The binder covers a patch of a META domain-containing protein from an unclassified Cellvibrio, made up of several strands, their neighboring loops and part of a helix. All structures and binding effects described here are computed, and none has been measured.

Target sequence: MKYKLAILVLSAATGFGCSPKEPTATDTAATTSVAASVAASATLTSTESTSSAASENASVSLMNTYWKLVGLNGKDVVVIDQQREPHIVFGEDNRVSGSDGCNRFMGGYQLTDTAVTFSQMAGTRMACMEGGEQAQAFTDGLSQVSHYQLQGEYLDLKDNTDKVFARFIAVALP

Starting binder: PHFPYLGFPKDAVAFLELFQGIDLGVETEGKSDREIAEALLKQARKLVKKVKNREEREFIRDLIAEFEQFLRENP

The 75-residue minibinder touches the target with its N-terminal loop, helix 1 and helix 3. Each mutant is compared with the parent sequence, meaning the best design so far.

E29I/E55D is strongly disfavored by the calculation. Binder position 29, in a loop, has no stable contact with either side chain. In helix 3, Glu55 forms a salt bridge with target Arg104 and touches His87 and Val89. The shorter Asp keeps a hydrogen bond to His87 and adds others to Ser97 and the Gly98 backbone, but loses Arg104 and Val89. Reach may matter here as well as charge.

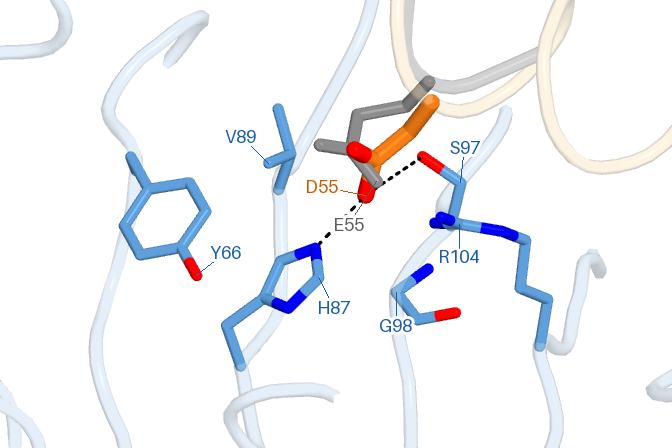
E55D near target His87, Val89, Ser97 and Arg104, with the old side chain gray, the new one orange and target residues blue. Only one of the repeated predictions is pictured each time, with dashes for its possible hydrogen bonds; only those that persist from model to model count as bonds in the text.

F15Y/F19K comes out far behind in the prediction. Both positions are in helix 1. Tyr15 gives up packing on target Met106 but hydrogen-bonds to the backbones of Met106 and Gln120. Phe19 lies across target Arg95, Met106, Gly107, Gly108 and Gln120, whereas Lys touches only Gln120. Losing that broad cover is a plausible cost, especially with a positive charge introduced near an arginine.

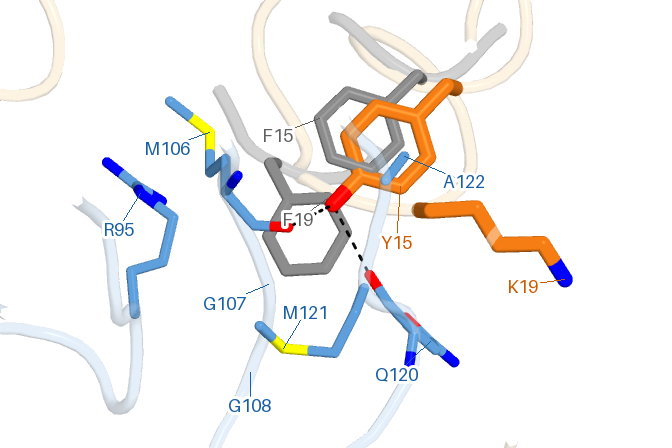
F15Y/F19K with target Arg95, Met106, Gln120 and Ala122.

E17L/E29K is much less likely to bind, by the model, which finds no reliable placement for it. Neither binder Glu17, in helix 1, nor Glu29 has a lasting target contact in the parent, so the contacts do not explain this.

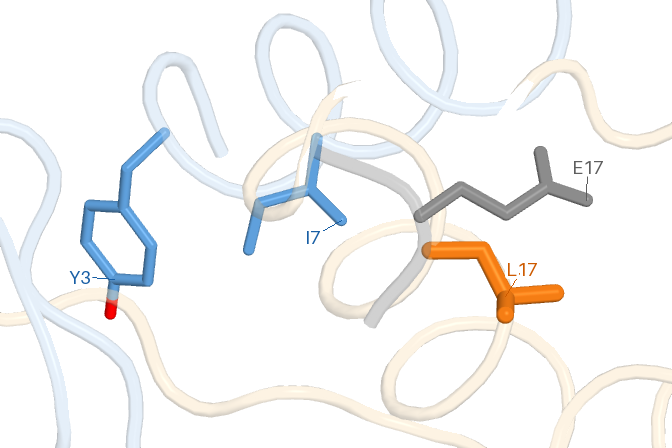
E17L with target Tyr3 and Ile7.

L6F/F59S is predicted to destabilize the complex greatly. In the N-terminal loop, Phe6 keeps leucine's backbone hydrogen bond to target Gly123 and extends its packing. In helix 3, however, Phe59 spans target Arg104, Phe105, Met106, Gly123 and Thr124, while Ser only touches Met106 and bonds to the Phe105 backbone. The binder shifts, and its Asp62 loses a salt bridge to Arg104. Serine probably leaves too much space unfilled.

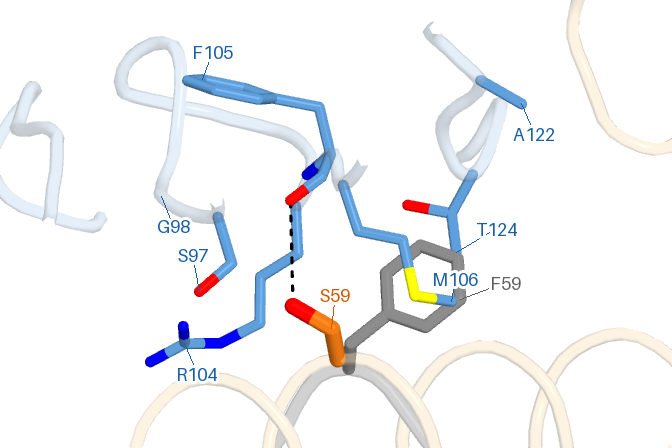
F59S with target Arg104, Phe105, Met106 and Thr124.

G25M/V26A falls far behind in the prediction. These binder loop positions make no consistent target contact before or after, yet binder Phe19 loses target Met106 and Phe59 loses Thr124. Replacing a flexible glycine and trimming a valine might alter the binder's own shape, but that is a guess.

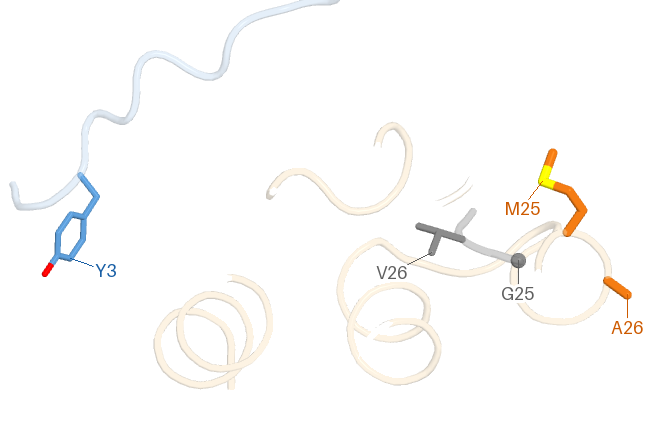
G25M/V26A with target Tyr3.

The calculation heavily disfavors P1N/F15V. Binder position 1 only grazes target Ser143 either way. Val15 retains target Ala122 but loses Met106, and binder Glu56 stops packing on Arg95. Valine is probably too short to reach Met106, and its branched side chain is also less suited to a helix.

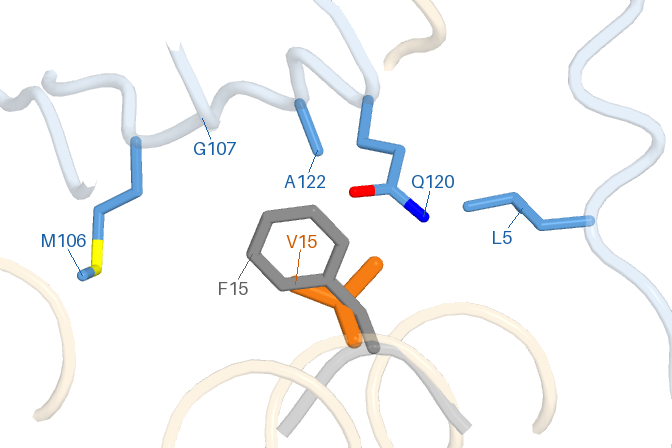
F15V with target Met106, Gln120 and Ala122.

F15H/P75Q is more likely to bind, by the model, and becomes the parent sequence. Binder position 75, the C-terminus, stays clear of the interface. His15 gives up target Ala122 but still packs on Met106, and adds hydrogen bonds to the Met106 and Gln120 backbones. A compact polar ring seems to suit this exposed backbone. Tyr15 makes the same bonds, but it loses the Met106 packing and is paired with F19K, so its own merit is unknown.

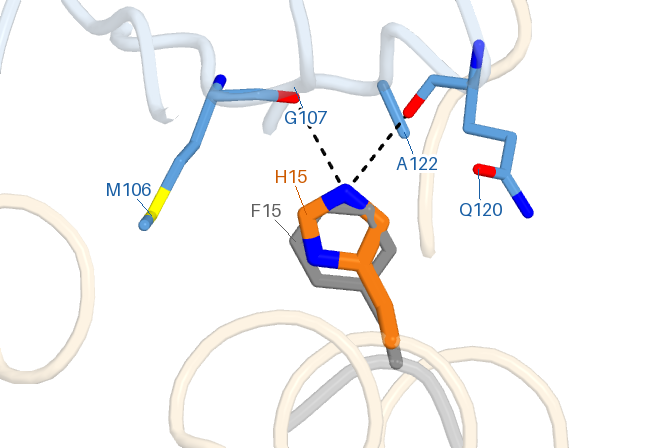
F15H with target Met106, Gly107, Gln120 and Ala122.

P1A/L6V comes out behind in the prediction. Binder position 1 remains a marginal contact near target Asp140. Val6 preserves both the packing on target Ala122 and the backbone bond to Gly123, so the contacts offer no clear reason.

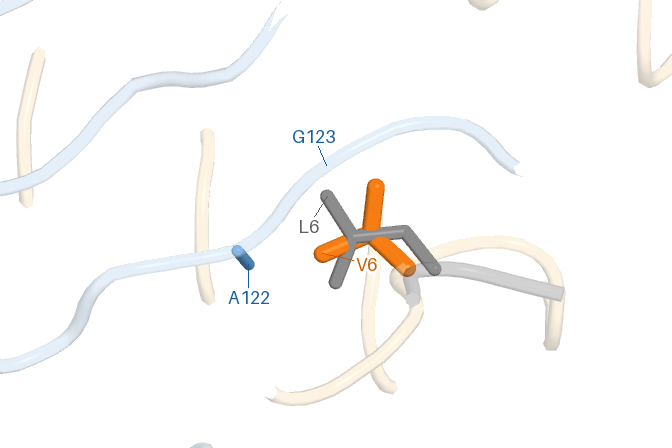
L6V with target Ala122 and Gly123, the old binder overlaid on the new pose.

F3L/E66R is disfavored by the calculation. In the N-terminal loop, Phe3 sits against target Phe105, Met121, Ala122 and Thr139, and Leu keeps all of these except Phe105. In helix 3, Arg66 retains glutamate's hydrogen bond to the target Arg125 backbone and adds packing on Arg125 and Met126. Either the lost aromatic contact or a positive charge beside Arg125 could outweigh that gain.

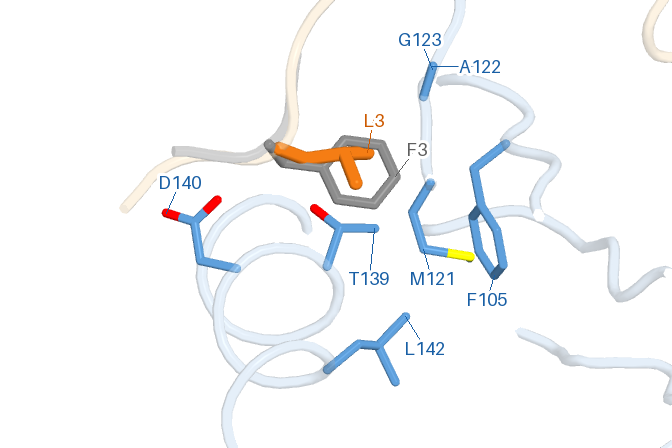
F3L with target Phe105, Met121, Ala122 and Thr139.

F19H/F59Y is predicted to destabilize the complex severely. Tyr59 keeps the phenylalanine's contacts and also reaches target Gly123 and Thr124. His19, like Lys, touches only target Gln120, losing the packing from Arg95 across to Gly108 and a backbone hydrogen bond to Arg95. Binder His15 also lets go of Met106. Position 19 looks the likelier cause, though the added hydroxyl at 59 cannot be cleared.

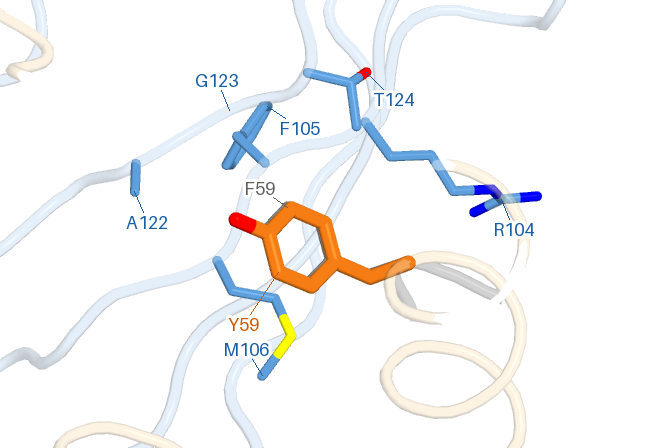
F59Y with target Arg104, Phe105, Met106 and Thr124.

L6K/E55H is far less likely to bind, by the model, and yields no trustworthy complex. It puts a charge where binder Leu6 rests on target Ala122 and removes the acid that pairs with Arg104. Either could be responsible.

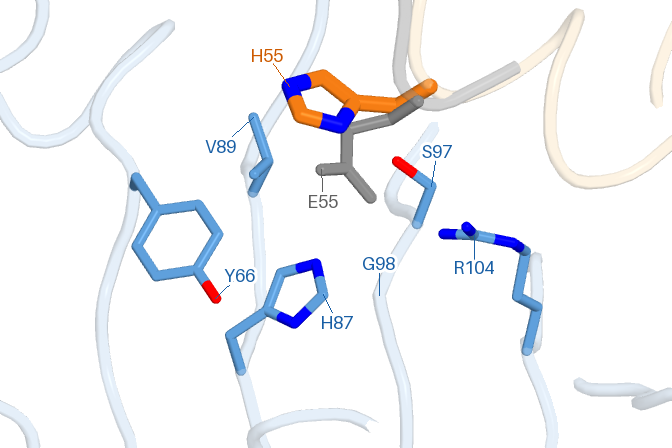
E55H with target His87, Val89 and Arg104.

P1Q/F19E trails by a wide margin in the prediction. Binder Gln1 loses proline's faint contacts. Glu19 engages only target Gln120, the binder moves, and its His15 loses Met106 and the bond to Gln120. Positive, neutral and negative polar side chains at 19 thus leave the same patch uncovered, suggesting that it needs hydrophobic packing.

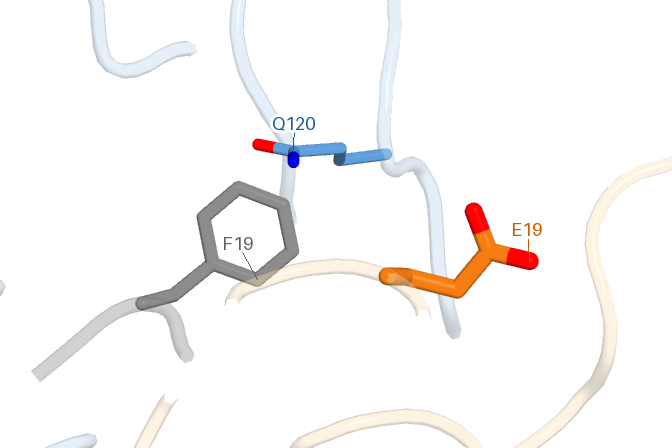
F19E with target Gln120, the old binder overlaid on the new pose.

F19M/E66Q is favored by the calculation, and both substitutions carry forward. Met19 gives up target Gly108 and Gln120 but keeps Arg95, Met106 and Gly107, along with the backbone bond to Arg95. A flexible hydrophobic chain can apparently stand in for the ring. Gln66 keeps the bond to the target Arg125 backbone and gains the same Arg125 and Met126 packing as Arg66, without the charge. The improvement comes despite binder His15 losing its Met106 packing and Gln120 bond, and cannot be assigned to either substitution alone.

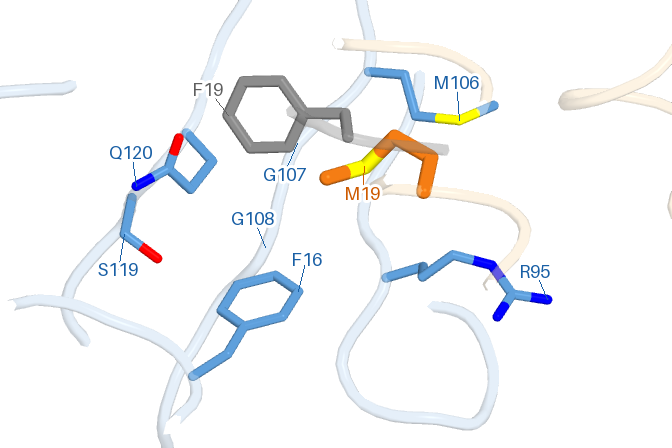
F19M with target Arg95, Met106, Gly107 and Gln120.

V26W/T28F is predicted to destabilize the complex markedly. Neither binder loop position holds a target contact before or after. Still, the binder shifts, and its Met19 loses target Gly107 and the bond to Arg95. The bulky rings may distort the loop following helix 1.

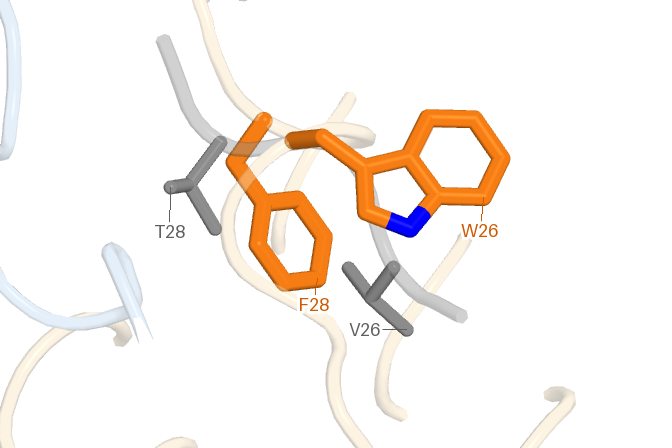
V26W/T28F, the old binder overlaid on the new pose, with no target residue near enough to draw.

H2F/D62E comes out ahead in the prediction and is retained. Binder His2 has no persistent contact in the parent, whereas Phe2 settles against target Phe118, Met121, Leu142 and Ser143, a mostly hydrophobic patch. In helix 3, Glu62 keeps aspartate's salt bridge to target Arg84 and trades the one to Arg104 for a hydrogen bond to that residue's backbone. Its longer chain also bonds to Thr124 and packs on Thr124 and Met126. Both substitutions plausibly contribute.

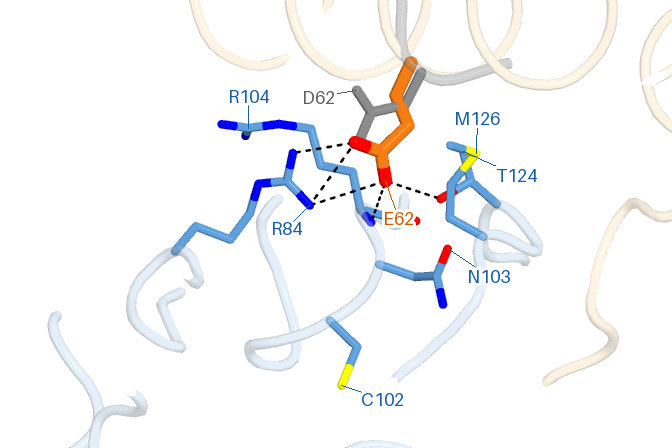
D62E with target Arg84, Arg104, Thr124 and Met126.

That mutant is the best design overall, carrying H2F/F15H/F19M/D62E/E66Q/P75Q. It is much more likely to bind than the starting design, by the model, and its interface is predicted with confidence.

Final binder: PFFPYLGFPKDAVAHLELMQGIDLGVETEGKSDREIAEALLKQARKLVKKVKNREEREFIRELIAQFEQFLRENQ

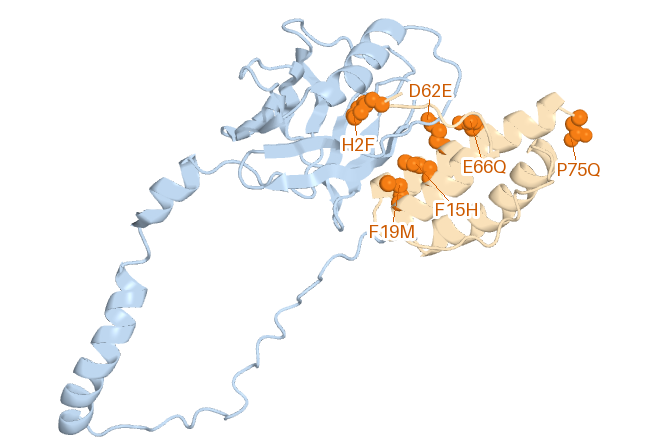
The final complex, with the target pale blue, the binder pale orange and side chains that differ from the start as orange spheres.

Since every mutant pairs substitutions, preferences at single positions are inferences. The predictions favor aromatic rings at binder positions 2 and 3, covering the target around Phe105, Phe118, Met121 and Leu142, with Leu6 beside Ala122 and the loop backbone bonded to Gly123. Around target Met106, they favor His at 15 for backbone hydrogen bonding, a sizable hydrophobic residue such as Met at 19, and Phe at 59. Along helix 3, they favor glutamates at 55, 56 and 62, paired with target Arg104, Arg95 and Arg84 respectively, and a neutral Gln66 against Arg125 and Met126.

The calculations argue against polar or charged side chains at 19, smaller ones at 3 and 59, valine at 15, and replacing Glu55. They also argue for caution in the binder loop from 25 to 29: it makes no lasting target contact, yet every mutant that alters it is strongly disfavored.